# Designing a minibinder for a Microbacterium aspartyl protease

The target is an aspartyl protease family protein from Microbacterium.

Target sequence: MLLGLDVLRRHRLDFRFSVPQLVLDADSPVDERRALVQSSRGHPYVEVARADGAWPAIWDSGASVSVIDRGVVARHPELFHPAGEAEGTDASGAANELPLVLLPEVSIGGRRFPPSIAAVADIAALARPDDPGFELILGMPMLRHADWALDLREGWWGYLA

Starting binder: NALYIDLDELEEEYDPEDNSITTRARAEGSDGTKYTVYLTSTISEEDDKPVTSLSLKIEEVDN

A model of the two together, with the target as the first chain:
Amino acid sequence: MLLGLDVLRRHRLDFRFSVPQLVLDADSPVDERRALVQSSRGHPYVEVARADGAWPAIWDSGASVSVIDRGVVARHPELFHPAGEAEGTDASGAANELPLVLLPEVSIGGRRFPPSIAAVADIAALARPDDPGFELILGMPMLRHADWALDLREGWWGYLA
Amino acid sequence: NALYIDLDELEEEYDPEDNSITTRARAEGSDGTKYTVYLTSTISEEDDKPVTSLSLKIEEVDN
Repeated sequence: MLLGLDVLRRHRLDFRFSVPQLVLDADSPVDERRALVQSSRGHPYVEVARADGAWPAIWDSGASVSVIDRGVVARHPELFHPAGEAEGTDASGAANELPLVLLPEVSIGGRRFPPSIAAVADIAALARPDDPGFELILGMPMLRHADWALDLREGWWGYLA
Repeated sequence: NALYIDLDELEEEYDPEDNSITTRARAEGSDGTKYTVYLTSTISEEDDKPVTSLSLKIEEVDN
């Protein structure tokens, strides 16, 4: 199921994947309200940290698979383990097999996330020239490990208890 | 007033005439009122590029 944020951005969104529930306009406390970077179209970004750097990532609950940029894998082959292939569509819209890799353990907002499978594709070039760049699409296989609050209008995100 | 939308029993229906997918979920308000939530995702074209639009409909359940 693909969830767009364009209609839902008017509400505080609590993604309680552990239940699972989507809660609109809750007032539950969050651990910390972190500033939320957004594209000109309102796509939320988070920083995905690892031992020697970070990847700017799009937060996308509508993505059934995470996607890591091919250039990142090429520059840091020691961080990734091959995990097979999946059928998919590359950035040009052409159908082909996409390599899969195991992402390392990462940290997001100080919370650790276990290694997760991601597809490898040319995604960094998809950023509009005036938007923040990204190197990772953070999909459901990673997002499901936490409960998240996002408020796109007020521009913050945090973890739910 | 919070709305709690249950995500574990979703029902989807595709409408090929509208090129849309409607997802139906049970929901409950903070006061206990029951709702059905319909989330419709429609793919259309704008300047020869696909555009996804999203609409939300919330209906109170008649017992």

All structures and effects on binding described here are computed predictions, with nothing measured in an experiment.

## Candidate 1

The starting binder is the first reference, meaning the best design so far, and it receives I5F, D6T, T23L and L56I. Binder I5 makes a backbone hydrogen bond to target L22 and rests against L22 and L24. Binder D6 grazes target P20 and Q21, binder L56 meets target L8, and binder T23 has no lasting contact.

The result is a large predicted loss, with no reliable placement on the target. Phenylalanine may crowd the target leucines, but the four replacements cannot be judged separately.

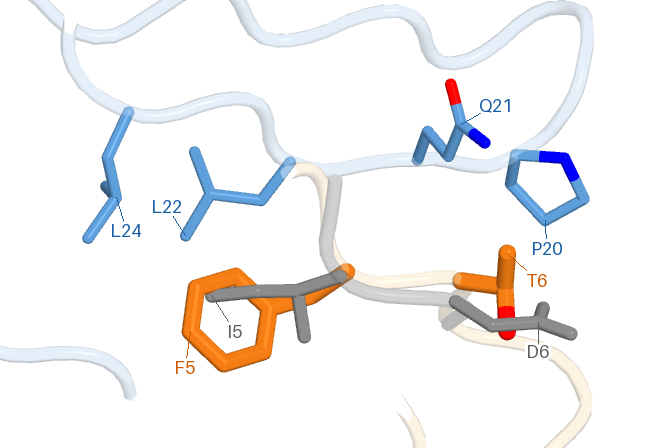
I5F and D6T overlaid on the earlier pose, with old side chains gray, new ones orange, and target P20, Q21, L22 and L24 blue. These views use one predicted model apiece and draw its polar contacts as dashes; only those that persist from model to model count as bonds in the text.

## Candidate 2

The replacements are S41R and L54N. Binder S41, on strand 4, makes no consistent contact, while L54, on strand 5, lies against target G4 and V7.

A predicted gain makes this the new reference. N54 hydrogen-bonds to target D6 and sits against D6 and V7, R41 brushes target L3, and binder L39 now meets target G4. An amide plausibly suits the neighboring aspartate better than leucine does, though R41 may contribute too.

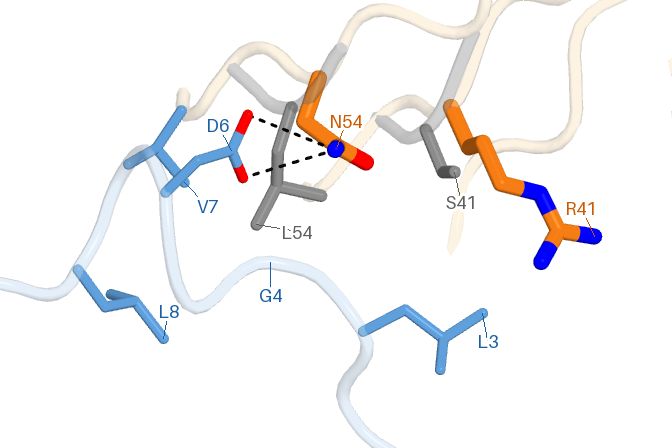
L54N and S41R beside target L3, G4, D6, V7 and L8.

## Candidate 3

This candidate combines L3E, I5M, L7F and R41L. Binder L3, I5 and L7 pack against target L24, L22 and P20, respectively, each also forming a backbone hydrogen bond with its partner. Binder R41 only skims target L3.

The predicted loss is large, and the binding arrangement becomes uncertain. A charge beside target L24, together with two reshaped hydrophobic side chains, may disturb the pairing of the backbones.

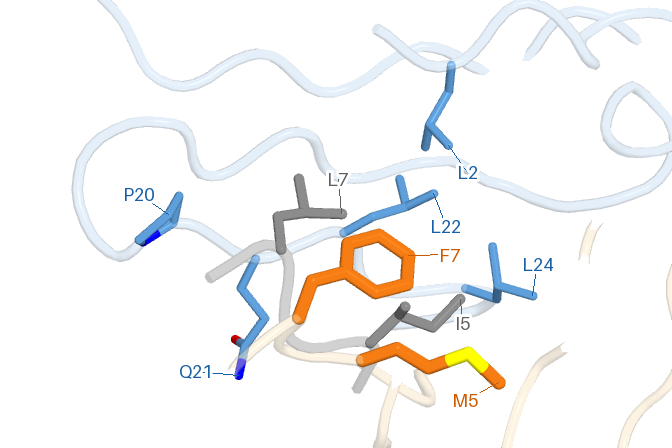
L7F and I5M overlaid on the earlier pose near target P20, Q21, L22 and L24.

## Candidate 4

L3A, I5V, L7G and L39A all shorten side chains. The first three binder positions line target P20 to L24, and binder L39 touches target G4.

A large predicted loss follows, without a dependable pose. The backbone groups are still available, which suggests that hydrogen bonding needs support from side-chain packing, at the interface or within the binder.

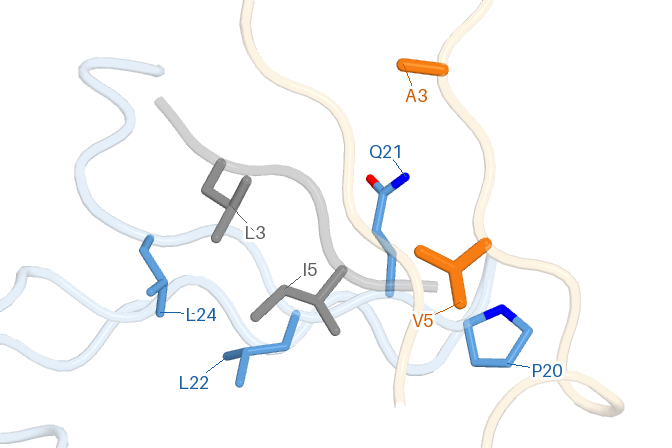
L3A and I5V on the earlier pose, with target P20, Q21, L22 and L24.

## Candidate 5

Next come I5G, L7M, D8T and L39Y. Binder I5 covers target L22 and L24, and binder L7 covers target P20 to L22. Binder D8 and L39 touch target P20 and G4, respectively.

Together they bring a large predicted loss and leave the complex poorly defined. Glycine removes a hydrophobic side chain and tends to destabilize strands, so I5G is one plausible cause.

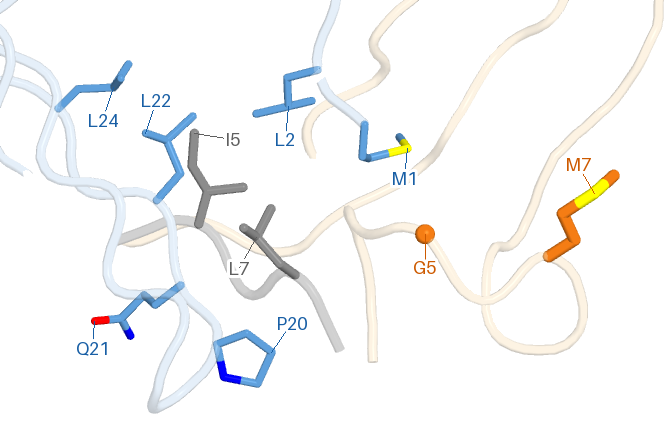
L7M and I5G superimposed on the earlier pose near target M1, L2, P20, L22 and L24.

## Candidate 6

Here the replacements are I5L, L7I, E12I and T52V. Binder I5 and L7 share target L22 and extend to L24 and P20, respectively. Binder E12 and T52 have no regular target partner.

This is a large predicted loss, and no convincing pose emerges. Leucine and isoleucine differ only in branching, so shape may matter here, although the other two replacements could affect the binder's fold.

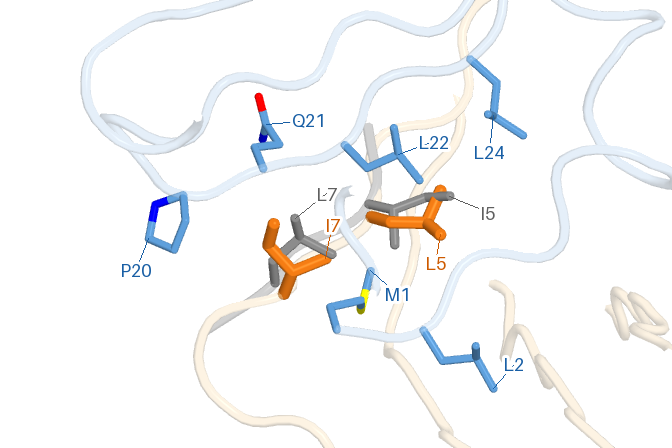
L7I and I5L with target M1, L2, P20, Q21, L22 and L24.

## Candidate 7

The reference receives A2V, L3K, L10W and E12I. Of these binder positions, only L3 has a substantial contact, with target L24. Binder A2 grazes target V23 to A26, binder L10 grazes target M1, and binder E12 has no stable partner.

The candidate shows a large predicted loss and cannot be placed with confidence. Lysine may cover target L24 poorly, or tryptophan may be too bulky near target M1.

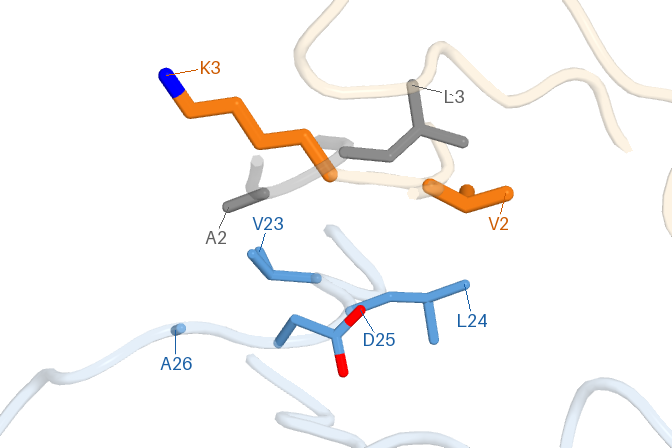
L3K and A2V alongside target V23, L24, D25 and A26.

## Candidate 8

This candidate carries N1S, D8G, L39F and L56M. Binder N1 lightly touches target L24 and D25. In the reference, binder D8, L39 and L56 rest on target P20, G4 and V7, respectively.

The outcome is a predicted gain, and all four replacements enter the reference. F39 lies against target L3, and M56 spans target V7 and L8. S1 keeps the same faint contacts, while G8 only brushes target P20. The aromatic ring and flexible methionine probably cover the target's hydrophobic N-terminal region better, though neither is tested alone.

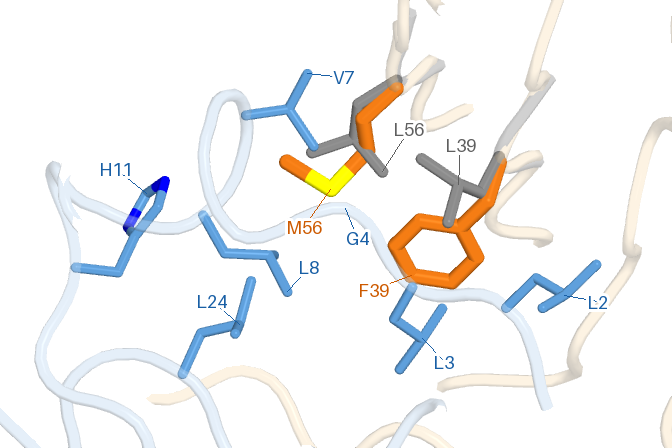
L39F and L56M among target L2, L3, G4, V7 and L8.

## Candidate 9

I43T and D62P alter binder strand 4 and the C-terminal tail, at positions with no persistent target contact.

The prediction is essentially unchanged, so the reference stays. Neither new residue engages the target, which probably explains the tolerance.

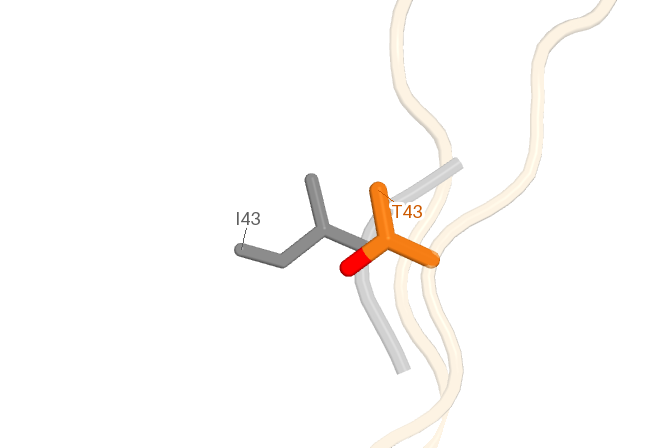
I43T, with no target residue near enough to draw.

## Candidate 10

The pair here is D6S and M56Q. Binder D6 just reaches target P20, while binder M56 packs against V7 and L8 in the target's helix.

There is a large predicted loss. The pose shifts, and Q56 merely skims target G4, D6, V7 and L8, whereas S6 keeps the light contact with target P20. M56Q is the likelier cause: glutamine is about as long as methionine, but its polar tip is a poor match for valine and leucine.

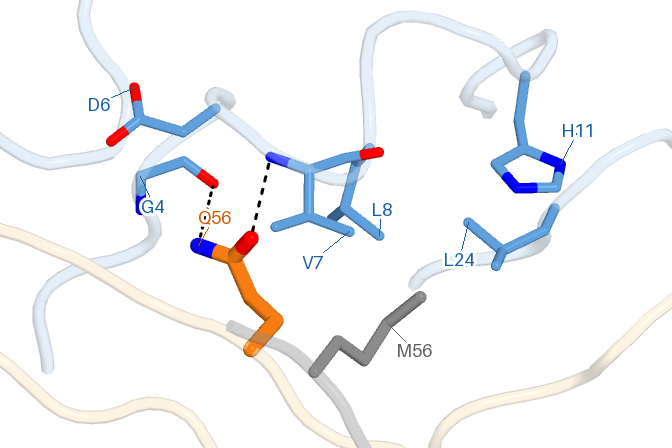
M56Q with target G4, D6, V7, L8, H11 and L24.

## Candidate 11

L3V, Y4L, R41I and N54V are made together. In the current reference, binder L3, Y4 and R41 lie against target L24, V23 and L2, respectively. Binder N54 contacts target G4 and hydrogen-bonds to target D6.

The predicted loss is large, with no trustworthy pose. Valine cannot make asparagine's side-chain hydrogen bond, which may matter, but three packing contacts are altered as well.

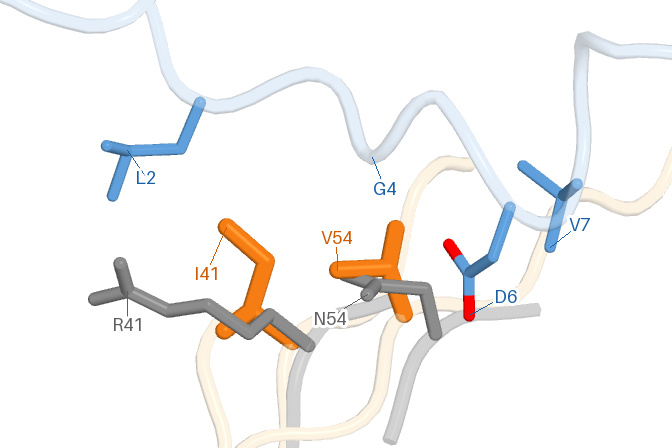
N54V and R41I overlaid on the earlier pose beside target L2, G4, D6 and V7.

## Candidate 12

The replacements are S1D, I5T, L7D and L10D. Binder S1 brushes target L24 and D25, binder I5 and L7 flank target L22, and binder L10 now rests on target M1.

Again the prediction is a large loss, and the binder's position is unresolved. Three hydrophobic contact residues become polar or charged, and burying them against nonpolar partners is probably costly.

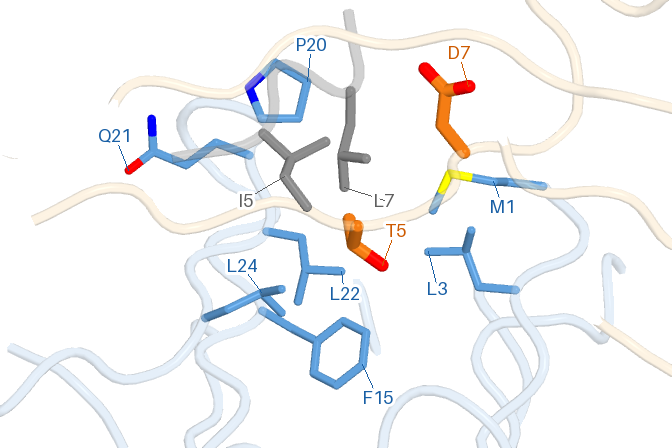
I5T and L7D on the earlier pose near target M1, P20, Q21, L22 and L24.

## Candidate 13

This candidate introduces I5Q, L7I, L10M and S55D. Binder I5 and L7 pack along target P20 to L24, binder L10 meets target M1, and binder S55 grazes target V7.

It gives a large predicted loss and no credible bound arrangement. A polar amide facing the target leucines could be responsible, as could altered branching at binder position 7 or an aspartate within strand 5.

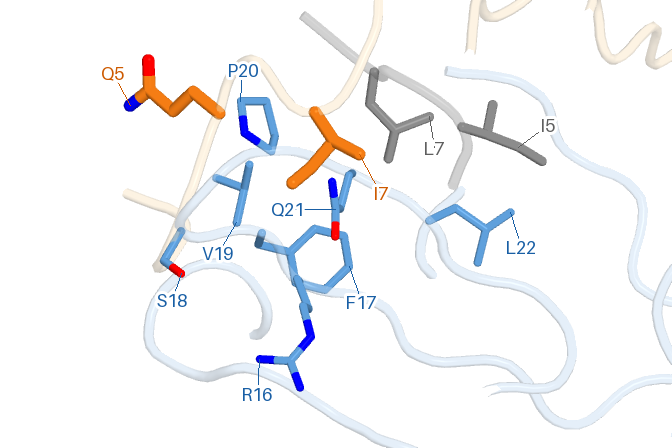
L7I and I5Q superimposed on the earlier pose beside target R16 to L22.

## Candidate 14

The set is A2V, Y4F, I5L and M56H. Binder A2 skims target V23 to A26, and binder Y4 touches target V23. Binder I5 covers target L22 and L24, and binder M56 covers target V7 and L8.

A large predicted loss results. Yet L5 keeps isoleucine's partners and backbone bond, V2 packs against target A26, and F4 reaches target Q21 and V23. H56 retains target V7 but loses L8, perhaps because a rigid, polar ring fits the helix poorly. The contacts alone hardly explain a loss of this size.

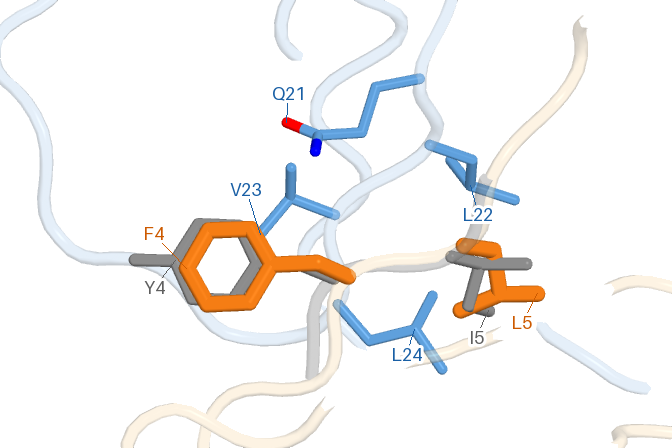
I5L and Y4F next to target Q21, L22, V23 and L24.

## Candidate 15

Y4D, F39E, R41M and N54Q come next. Binder Y4, F39 and R41 sit against target V23, L3 and L2, respectively, and binder N54 hydrogen-bonds to target D6.

The combination produces a large predicted loss, leaving the pose in doubt. Exchanging two aromatic rings for carboxylates probably removes hydrophobic packing, and the longer amide at binder position 54 may misalign with target D6.

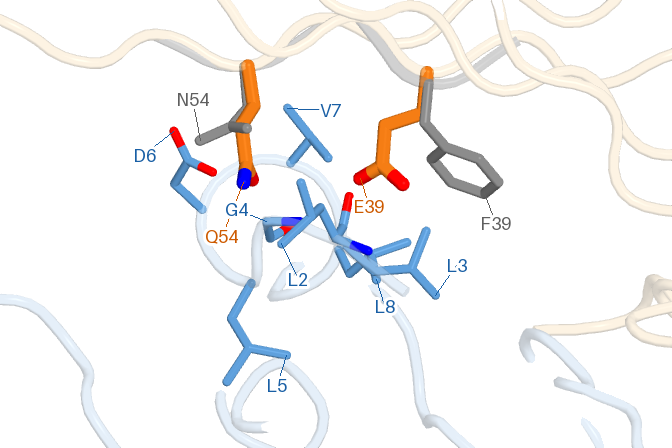
F39E and N54Q overlaid on the earlier pose along target L2 to L8.

## Candidate 16

D18T lies in a binder loop and E60K on strand 5. Neither original residue maintains contact with the target.

No appreciable gain or loss is predicted, and the reference is kept. T18 and K60 also stay clear of the interface, suggesting that charge at these sites matters little.

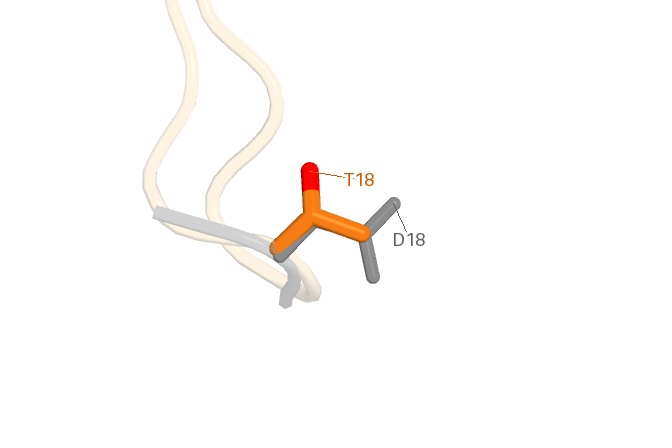
D18T, with no target residue within drawing distance.

## Candidate 17

This candidate pairs A2V with I5A. Binder A2 lightly touches target V23 to A26, while binder I5 bonds to the backbone of target L22 and packs against L22 and L24.

The outcome is a large predicted loss. A5 keeps the backbone bond but loses the packing, and V2 meets target A26. The pose shifts, bringing binder L7 against target L2 and letting binder E12 and T23 hydrogen-bond to the backbone of target M1. These additions apparently cannot make up for isoleucine's bulk, although A2V may share the blame.

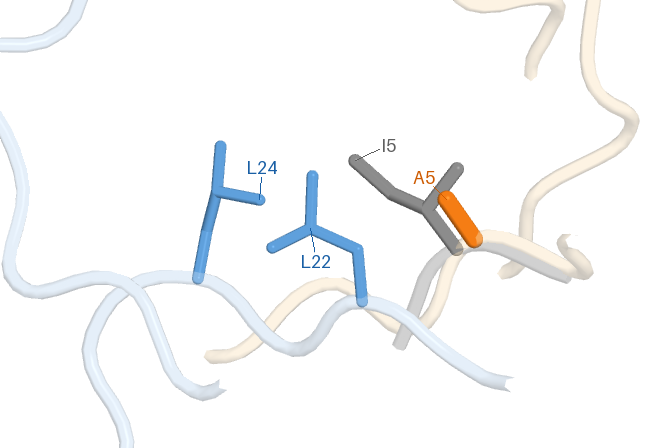
I5A facing target L22 and L24.

## What this target wants from a binder

The best design is candidate 8, which carries N1S, D8G, L39F, S41R, L54N and L56M and represents a large predicted gain over the start.

Final binder: SALYIDLGELEEEYDPEDNSITTRARAEGSDGTKYTVYFTRTISEEDDKPVTSNSMKIEEVDN

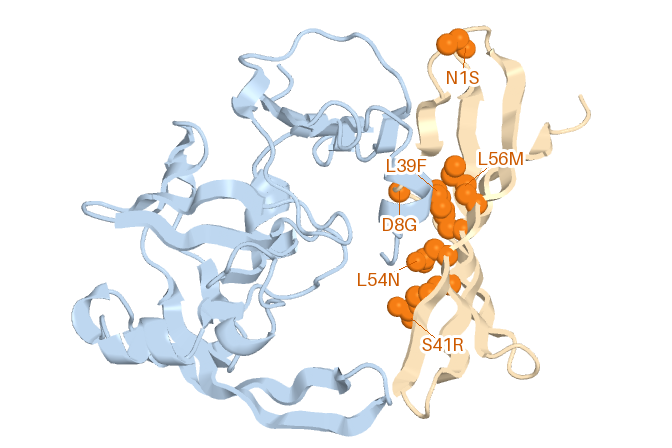
The whole final complex, with the target pale blue, the binder pale orange, and side chains that differ from the start as orange spheres.

The predictions favor a confidently modelled interface in two parts. In the first, binder L3, I5 and L7 form backbone hydrogen bonds with target L24, L22 and P20 and cover them with aliphatic side chains, while binder Y4 rests on target V23. Every candidate that replaces one of these four shows a large predicted loss, even with similar residues, though always alongside other changes.

The second part covers the target's N-terminal region. Binder L10, R41 and F39 pack against target M1, L2 and L3, respectively, supplying an aliphatic group, a long side chain and an aromatic ring. At binder position 54, the predictions favor a short amide that hydrogen-bonds to target D6. At position 56, they favor a flexible hydrophobic side chain that reaches both target V7 and L8.

They argue against shrinking binder L3, I5 or L7, putting charges in place of hydrophobic contact residues, and making position 56 polar. Binder positions 18, 43, 60 and 62, which lack steady target contacts, tolerate the replacements tried but offer no predicted gain.